# Tuning an antibody Fv against a bacterial M67 family peptidase

The target is a bacterial M67 family peptidase: MIEIPKNIYEEMISYVRSKLPNEACGILAGTDNCVKRIYKMRNVDESPESYLMDPHEQIRVMKDIRENDMKMLAIFHSHPYTPARPSEKDINMAFYDDVHYIIISFMTNIPDVKAFKIIEKTTTMEKIIIKD

The starting Fv, numbered sequentially along each chain: VH: DVQLQESGPSLVKPSQTLSLTCSVTGDSGSVYLWSWIRKFPGNRLEYMGYVNDGGSTHYNPSLKSRISITRDTSKNQYYLDLNSVTTEDTATYYCANTINGYWGQGTLVTVSA VL: DIVLTQSPATLSVTPGNSVSLSCRASQSVKSALHWYQQKSHESPRLLIKAAGYLQSGIPSRFSGSGSGTDFTLSINSVETEDFGMYFCQQVYSKNSTFGGGTKLEIK

A model of the two together, with the target as the first chain:
Amino acid sequence: MIEIPKNIYEEMISYVRSKLPNEACGILAGTDNCVKRIYKMRNVDESPESYLMDPHEQIRVMKDIRENDMKMLAIFHSHPYTPARPSEKDINMAFYDDVHYIIISFMTNIPDVKAFKIIEKTTTMEKIIIKD
Amino acid sequence: DVQLQESGPSLVKPSQTLSLTCSVTGDSGSVYLWSWIRKFPGNRLEYMGYVNDGGSTHYNPSLKSRISITRDTSKNQYYLDLNSVTTEDTATYYCANTINGYWGQGTLVTVSA
Amino acid sequence: DIVLTQSPATLSVTPGNSVSLSCRASQSVKSALHWYQQKSHESPRLLIKAAGYLQSGIPSRFSGSGSGTDFTLSINSVETEDFGMYFCQQVYSKNSTFGGGTKLEIK
């Protein structure tokens, strides 16, 4: 499971919405599965069906995470037109077994947000807890 | 539920600017992409462009020098300005959100001397 | 621009029969293709999002399939209210495009 403060959760939704119709992406970091910081990342693909986080930004973000005694807890991205489920590309590009993959779908009028663990191309749904 | 409604002139003279307004009512928070689309005589649809929630725009390259799409979030309205119109711009104009599938009723704009 | 070619231009059918409408893209749009119905004097109505996702309120006799460049809208047991124009739209590119349409009419 992953715990996300309400203000960070709302910031994540607002960010990915602001990038439509493209997919948007980023990183959530914190401790003990409790998110403390959001990193909004540039999607270098600039595409409605794929994302790739900017590698230079990713290096800087991973350094900042370590310097603040945090861990990368989640990688999030959006699906403008499809359900909140990992695509084949999402599964094939999931290189972190210990990270939650969060997908925000705009297929419905109210954004649908799901978290997954992806291990050896097998997906399992994970719980998101929004903290006030 | 979301309702979109176009308003503006039905007749515009050549060389003038066509200005249309889209008013969004109902659950306006469900509209994330603010698009204009037009339908020519003969049933050809053309995507004109959008403005998104972050204020970024994209315009159809065939219209890029003539088109502007802007938004007033305080009024839940967004606007189309199409400069230097010709009779070839005669069409039914729709405001739409093609992510969620919301379309206005459309407004016929005739460009004639 | 990504060109969408719809065929046939006109499809005549007797109510109760099933039909398939084709949309072909000039290059891959993956799954980013929508289907619309437009009846006379009405705005377009979204039927299918992202190739195969049937929209709420659309009868289950409508279905979509395909990916890449070849897409199909199927209507099982056509009803009289189904007659009208059908359009495909690709949303893969920021510069979205529409097909030329298929007119579904009574035989």
């Amino acid at each position: 499971m992953i715990e996300i403060p309400k203000n960070i959760y709302e910031e994540m939704i607002s960010y990915v919405r602001s990038k439509l119709p493209n997919e948007a992406c980023g990183i959530l970091a914190g401790t003990d599965n409790c998110v403390k910081r959001i990193y909004k990342m540039r999607n270098v693909d600039e595409s409605p069906e794929s994302y790739l986080m900017d590698p230079h930004e990713q290096i800087r973000v991973m350094k900042d995470i370590r310097e603040n005694d945090m861990k990368m807890l989640a990688i999030f991205h959006s699906h403008p037109y499809t359900p909140a489920r990992p695509s084949e590309k999402d599964i094939n590009m999931a290189f972190y077994d210990d990270v939650h993959y969060i997908i925000i779908s705009f297929m419905t009028n109210i954004p649908d947000v799901k978290a997954f663990k992806i291990i050896e191309k097998t997906t399992t749904m994970e719980k998101i807890i929004i903290k006030d | 539920d979301v309702q979109l409604q176009e308003s503006g002139p039905s007749l515009v003279k050549p060389s003038q600017t066509l200005s249309l307004t889209c008013s969004v009512t109902g659950d306006s928070g469900s509209v994330y992409l603010w698009s204009w689309i037009r339908k020519f005589p003969g049933n050809r649809l053309e995507y004109m462009g959008y403005v998104n929630d972050g204020g970024s725009t994209h315009y159809n390259p065939s219209l890029k020098s003539r088109i502007s799409i802007t938004r007033d979030t305080s009024k839940n309205q967004y606007y189309l300005d199409l400069n230097s119109v010709t009779t070839e711009d005669t069409a039914t104009y729709y405001c739409a959100n093609t992510i969620n599938g919301y379309w206005g009723q459309g407004t016929l704009v005739t460009v004639s001397a | 621009d990504i060109v969408l070619t719809q065929s046939p231009a006109t499809l005549s059918v007797t109510p109760g029969n099933s039909v398939s409408l084709s949309c072909r893209a000039s290059q891959s749009v993956k799954s980013a293709l929508h289907w619309y119905q437009q009846k006379s004097h009405e705005s377009p109505r979204l039927l299918i999002k992202a190739a195969g996702y049937l929209q709420s309120g659309i009868p289950s006799r409508f279905s979509g399939s395909g990916s890449g460049t070849d897409f199909t809208l199927s209507i099982n047991s056509v009803e009289t209210e189904d007659f009208g124009m059908y359009f495909c739209q690709q949303v893969y590119s920021k510069n979205s495009t529409f097909g030329g349409g298929t007119k579904l009419e009574i035989k």

Every structure and every effect on binding described here comes from computational prediction, not from measurement.

## Trial 1: heavy-chain Y32→R

Heavy-chain Y32, in CDR-H1, rests against the target's R17, L20, F106 and P111 and hydrogen-bonds to the backbone of N109. Predicted affinity after Y32→R stands about level with that of the starting design, which remains the baseline.

The arginine only grazes target R17, and heavy-chain Y102 loses its hydrogen bond to target N109. Neighbors may make up the difference: heavy-chain V31 now meets target L20 and F106, and heavy-chain L33 also reaches L20.

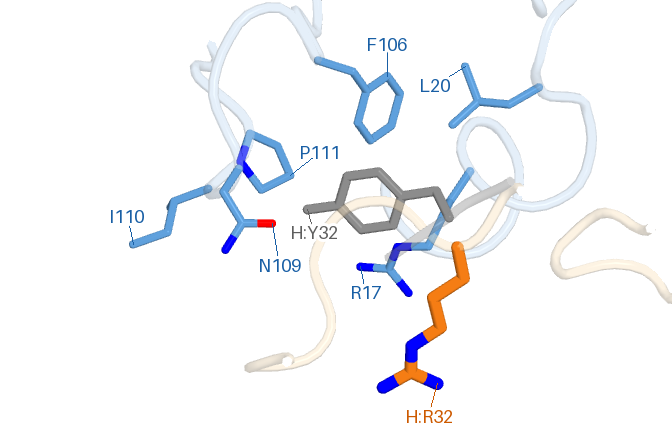
Heavy-chain Y32→R near target R17, L20, F106 and P111, with the old side chain gray, the new one orange and target residues blue. Throughout, dashed lines are the polar contacts of just the one model drawn; the text follows the consensus of the predictions, so the two can differ.

## Trial 2: heavy-chain L33→W

Heavy-chain L33, also in CDR-H1, sits against target P21. Grafting L33→W onto the baseline greatly loosens its predicted grip, so leucine stays.

The complex can no longer be modelled reliably, leaving no new contacts to read. Tryptophan may simply be too bulky for the space beside the proline.

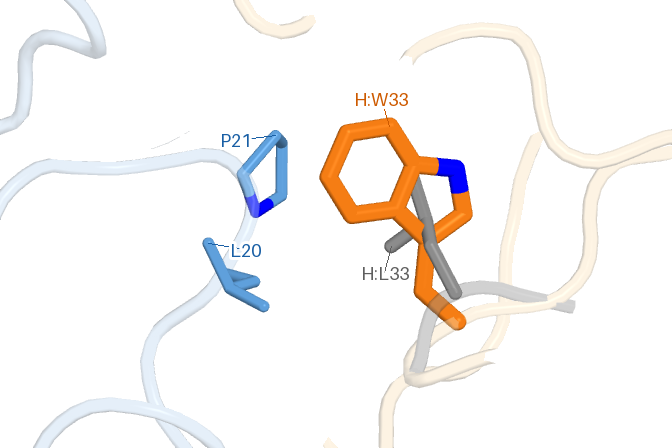
Heavy-chain L33→W beside target L20 and P21.

## Trial 3: heavy-chain N100→L + light-chain K30→S

Heavy-chain N100, in CDR-H3, hydrogen-bonds to target N109, while light-chain K30, in CDR-L1, lies against target E49. The N100→L + K30→S variant is predicted to be a far worse binder than the baseline and is dropped.

No dependable binding arrangement emerges. Leucine cannot make asparagine's side-chain hydrogen bond, and serine lacks lysine's reach and charge, but the trial cannot tell us which change matters.

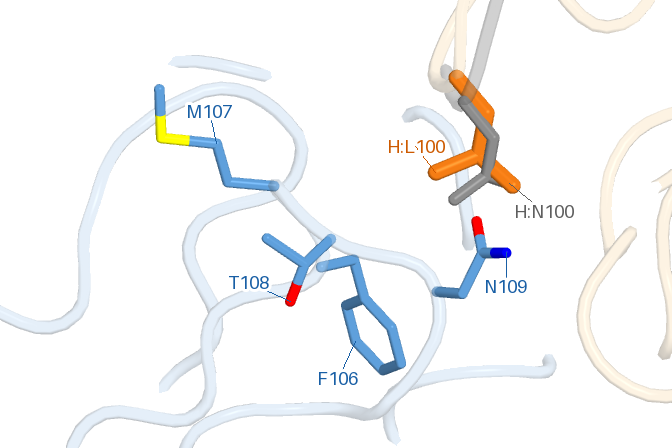
Heavy-chain N100→L with target F106, M107, T108 and N109.

## Trial 4: light-chain K30→G + S96→H

Light-chain K30 touches target E49, whereas light-chain S96, in CDR-L3, has no lasting contact with the target. Computed affinity after K30→G + S96→H stands above the baseline's, and both changes are carried forward.

The glycine hardly reaches E49, but the histidine settles against target P21. Light-chain A32 and Y92 gain contacts with target Y81 and P48 respectively, and light-chain V91 adds a backbone hydrogen bond to Y81. Aromatic rings often pair well with proline, and glycine may let CDR-L1 adjust, so either change could contribute.

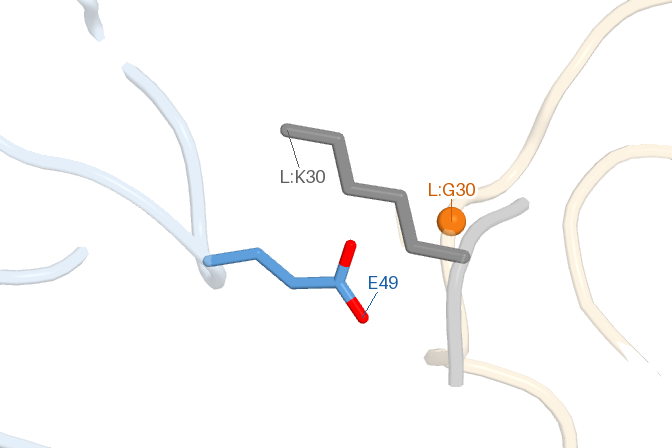
Light-chain K30→G next to target E49.

## Trial 5: light-chain Y92→D

Light-chain Y92, in CDR-L3, lies across target P48 and E49. Putting Y92→D into the baseline sharply weakens its modelled grip, and the change is discarded.

The aspartate places a negative charge close to that of E49. Light-chain A32 and A50 also lose touch with target Y81, and light-chain V91 loses its backbone hydrogen bond there. Repulsion and the missing ring probably combine to unsettle this side of the interface.

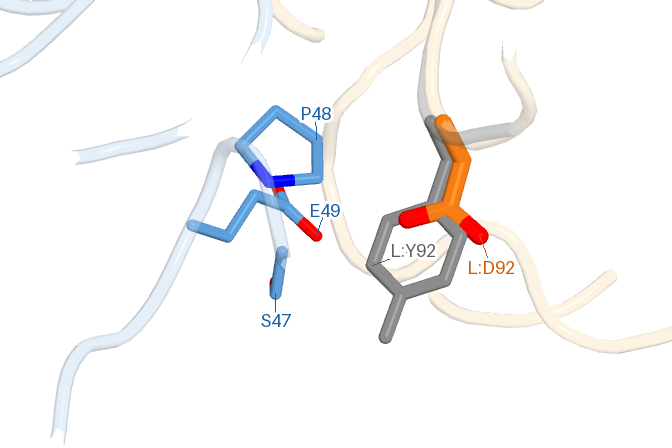
Light-chain Y92→D with target S47, P48 and E49.

## Trial 6: heavy-chain Y32→T + light-chain G30→I

Heavy-chain Y32 contacts target R17, L20, F106, P111 and the N109 backbone, while light-chain G30 just brushes target E49. The Y32→T + G30→I variant is expected to bind far worse than the baseline, so neither change is kept.

The isoleucine leans on E49, but the threonine retains only a glancing contact with R17, and light-chain A32 comes away from target Y81. Losing the tyrosine's contacts with no help from its neighbors is a plausible cause, though the isoleucine may carry its own cost.

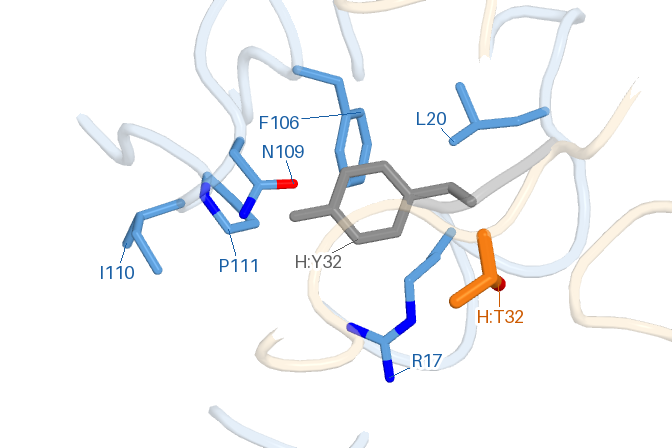
Heavy-chain Y32→T among target R17, L20, F106, N109, I110 and P111.

## Trial 7: heavy-chain S56→K

Heavy-chain S56, in CDR-H2, makes no consistent contact with the target. Predicted affinity after S56→K is roughly level with that of the baseline, which stays as it is.

The lysine finds no steady partner either. This position seems too far from the target for added length and charge to matter.

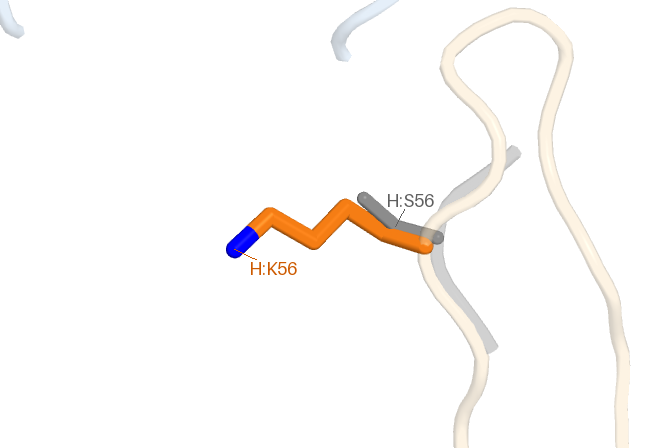
Heavy-chain S56→K, with no target residue near enough to draw.

## Trial 8: heavy-chain S30→T

Heavy-chain S30, in CDR-H1, touches target N109. Grafting S30→T onto the baseline leaves its computed grip essentially unchanged, and serine is retained.

Threonine makes the same contact. Its extra methyl group apparently fits without finding anything useful to do.

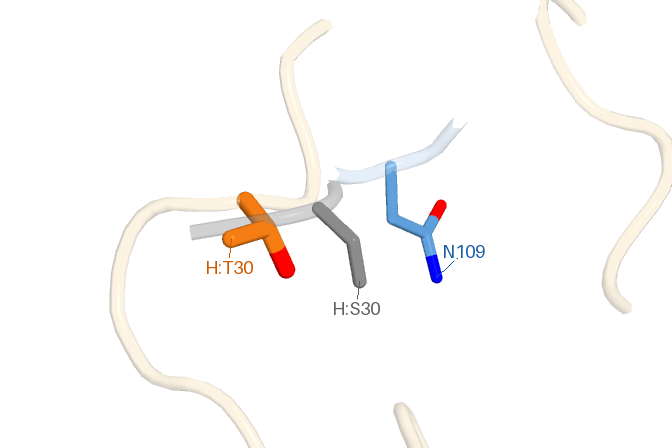
Heavy-chain S30→T beside target N109.

## Trial 9: light-chain S31→K + V91→L

Light-chain S31, in CDR-L1, hydrogen-bonds to target E49 through both backbone and side chain. Light-chain V91, in CDR-L3, rests on target Y81 and makes a backbone hydrogen bond to it. The S31→K + V91→L variant is modelled as a much poorer binder than the baseline and is set aside.

The lysine keeps only the backbone bond to E49, while the leucine leaves Y81 and merely skims target P48. No salt bridge appears, despite the opposite charges of lysine and glutamate. Either larger side chain, or the two together, could be spoiling the fit.

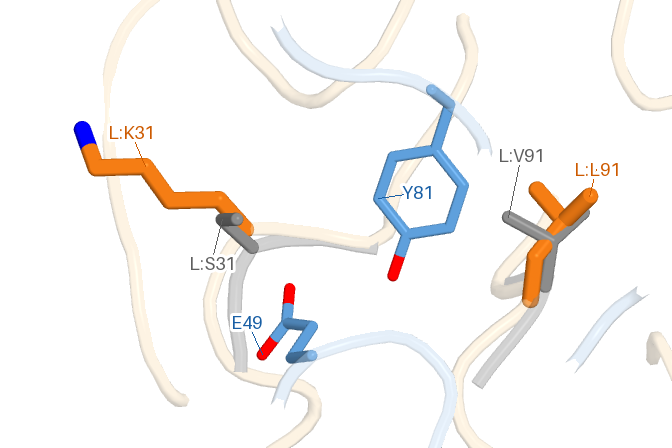
Light-chain S31→K + V91→L with target E49 and Y81.

## Trial 10: heavy-chain T98→G

Heavy-chain T98, in CDR-H3, has only a faint contact with target Y81. After T98→G, predicted affinity rises above the baseline's, making this variant the new baseline.

Glycine is just as marginal to Y81, but heavy-chain I99 gains a contact with target F106, and heavy-chain N100 hydrogen-bonds to target N109. Meanwhile, the light chain gives up the S31 side-chain bond to target E49, along with the A32 contact and V91 backbone bond to target Y81. Glycine may let CDR-H3 take a more comfortable shape, though these mixed contacts do not clearly explain the gain.

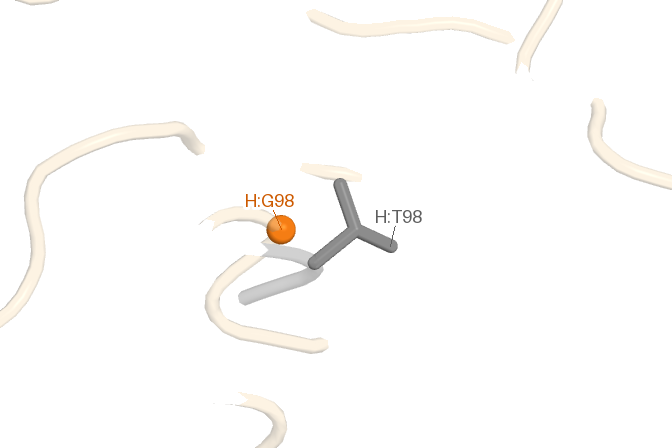
Heavy-chain T98→G, with no target residue close enough to show.

## Trial 11: heavy-chain S30→N

Heavy-chain S30 still sits against target N109. Adding S30→N to the baseline leaves its predicted hold about the same, so the change is not adopted.

Asparagine keeps the contact and adds a hydrogen bond to the N109 backbone, while heavy-chain N100 loses its bond to that same target residue. The gain and loss may cancel.

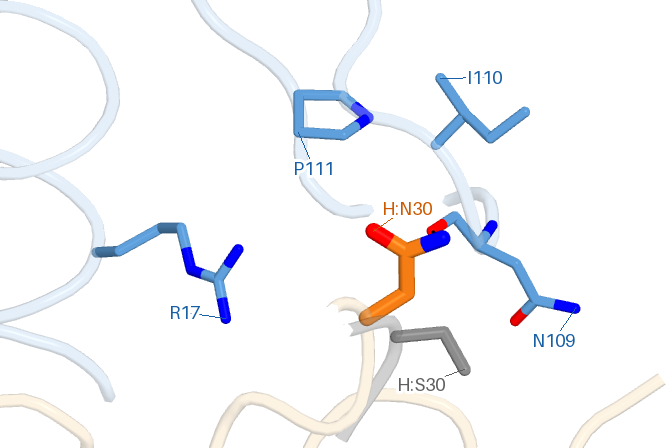
Heavy-chain S30→N with target R17, N109, I110 and P111.

## Trial 12: light-chain V91→L

In the current baseline, light-chain V91 touches target Y81 without hydrogen-bonding to it. The V91→L variant is predicted to be a better binder and becomes the baseline.

Leucine stays against Y81 and restores the backbone bond. Light-chain A32 shifts its packing from target E49 to Y81, and light-chain S31 regains its side-chain bond to E49. Heavy-chain Y32 adds a bond to the target's I110 backbone, although heavy-chain N100 and Y102 lose theirs to target N109.

The longer hydrophobic side chain seems to seat Y81 better in this setting. That casts suspicion on light-chain S31→K in trial 9, but the comparison is imperfect because heavy-chain T98→G has since been added.

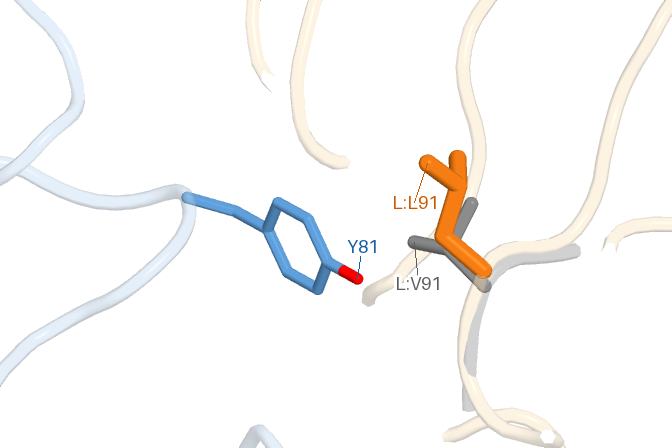
Light-chain V91→L beside target Y81.

## Trial 13: heavy-chain Y32→I

Heavy-chain Y32 now nestles among target R17, L20, F106, T108 and P111, with hydrogen bonds to the backbone of T108, N109 and I110. Modelled affinity after Y32→I stands far below the baseline's, and tyrosine stays.

Isoleucine still touches R17, L20 and F106 but loses the rest, including the hydrogen bonds. Heavy-chain Y102 regains its bond to target N109, evidently too little compensation. The tyrosine's reach and hydroxyl both appear useful here. Arginine may have been tolerated in trial 1 because neighbors filled in and the tyrosine was less extensively engaged in that design.

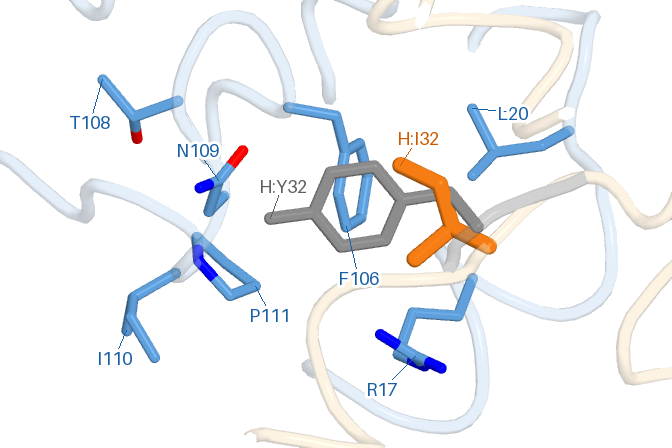
Heavy-chain Y32→I among target R17, L20, F106, T108, N109, I110 and P111.

## Trial 14: light-chain L91→V + H96→S

Light-chain L91 holds target Y81 through packing and a backbone hydrogen bond, and light-chain H96 meets target P21. Grafting L91→V + H96→S onto the baseline, which restores both starting residues, loosens its predicted grip. The baseline is kept.

Valine touches Y81 without the hydrogen bond, and serine lets go of P21. Light-chain Y92 also loses target P48 and E49, though some contacts return, including light-chain H34 with target Y81. The result agrees with leucine's advantage in trial 12 but does not isolate the histidine's contribution.

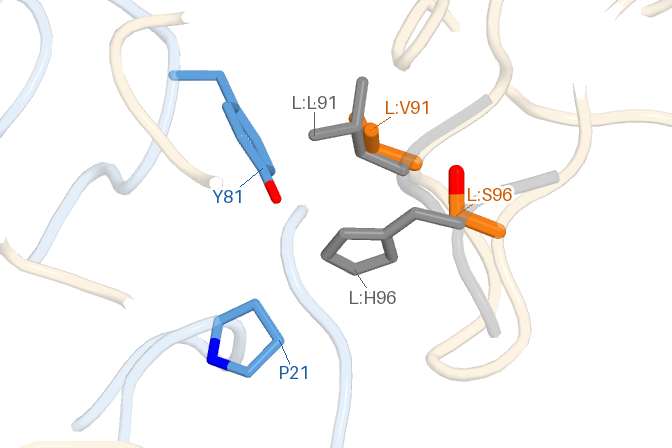
Light-chain L91→V + H96→S with target P21 and Y81.

## Trial 15: heavy-chain Y102→W + light-chain S31→G

Heavy-chain Y102, in CDR-H3, lies against target N109, and light-chain S31 bonds to target E49 through backbone and hydroxyl. The Y102→W + S31→G variant is computed to be a far weaker binder than the baseline and is dropped.

Tryptophan keeps the N109 contact, while glycine retains only the backbone bond to E49. Heavy-chain S30 gains a bond to the N109 backbone, but heavy-chain V31 and Y32 lose bonds to target R17 and I110 respectively. The missing hydroxyl may be costly, or the larger ring may disturb CDR-H1.

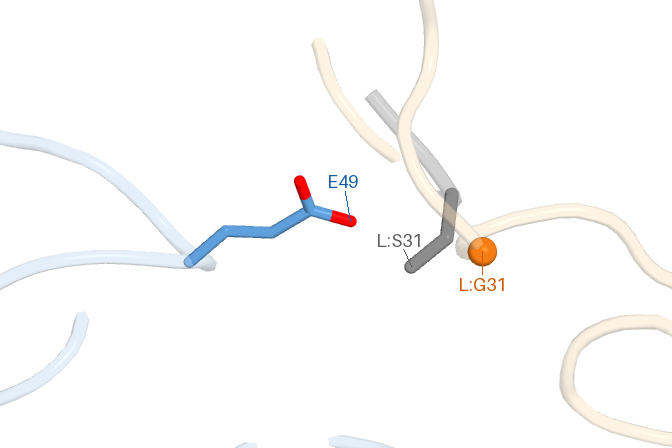
Light-chain S31→G next to target E49.

## The final design: heavy-chain T98→G + light-chain K30→G + V91→L + S96→H

The best design comes from trial 12 and is predicted to bind far better than the starting Fv, with a confidently modelled interface.

Its sequence: VH: DVQLQESGPSLVKPSQTLSLTCSVTGDSGSVYLWSWIRKFPGNRLEYMGYVNDGGSTHYNPSLKSRISITRDTSKNQYYLDLNSVTTEDTATYYCANGINGYWGQGTLVTVSA VL: DIVLTQSPATLSVTPGNSVSLSCRASQSVGSALHWYQQKSHESPRLLIKAAGYLQSGIPSRFSGSGSGTDFTLSINSVETEDFGMYFCQQLYSKNHTFGGGTKLEIK

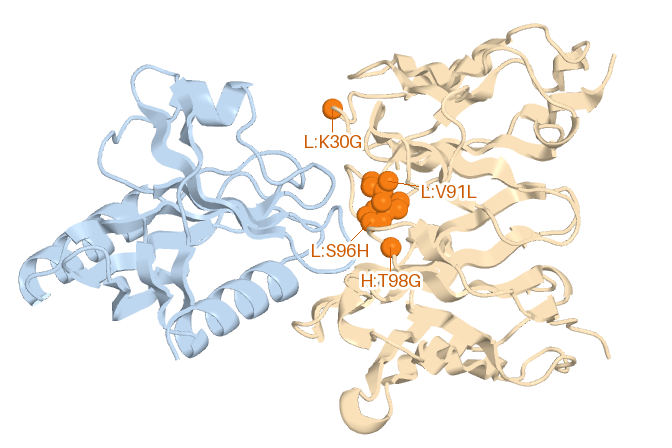
The final complex, with the target pale blue, the binder pale orange and side chains that differ from the start as orange spheres.

## What this target wants from a binder

The predictions favor tyrosine at heavy-chain 32, where the ring covers the target patch around L20 and F106 and the hydroxyl can reach the T108–I110 backbone. Nearby, heavy-chain D53 forms a salt bridge with target R17, and heavy-chain N52 bonds to the target's S18 and L20 backbone, though neither position is tested.

Target P21 and Y81 appear to want well-fitted hydrophobic or aromatic partners. Heavy-chain L33, Y50 and I99 and light-chain H96 surround P21. Heavy-chain I99 and light-chain A32, A50 and L91 meet Y81, with leucine preferred over valine at 91 in the final setting. Glycine is favored at heavy-chain 98, perhaps for loop shape.

Around target E49, the favored light-chain arrangement is a small G30, a hydrogen-bonding S31 and an aromatic Y92, although the evidence for the first two comes only from paired changes.

The predictions argue against a negative charge at light-chain 92, tryptophan at heavy-chain 33 and short branched side chains at heavy-chain 32. They are largely indifferent to the polar changes tried at heavy-chain 30 and 56.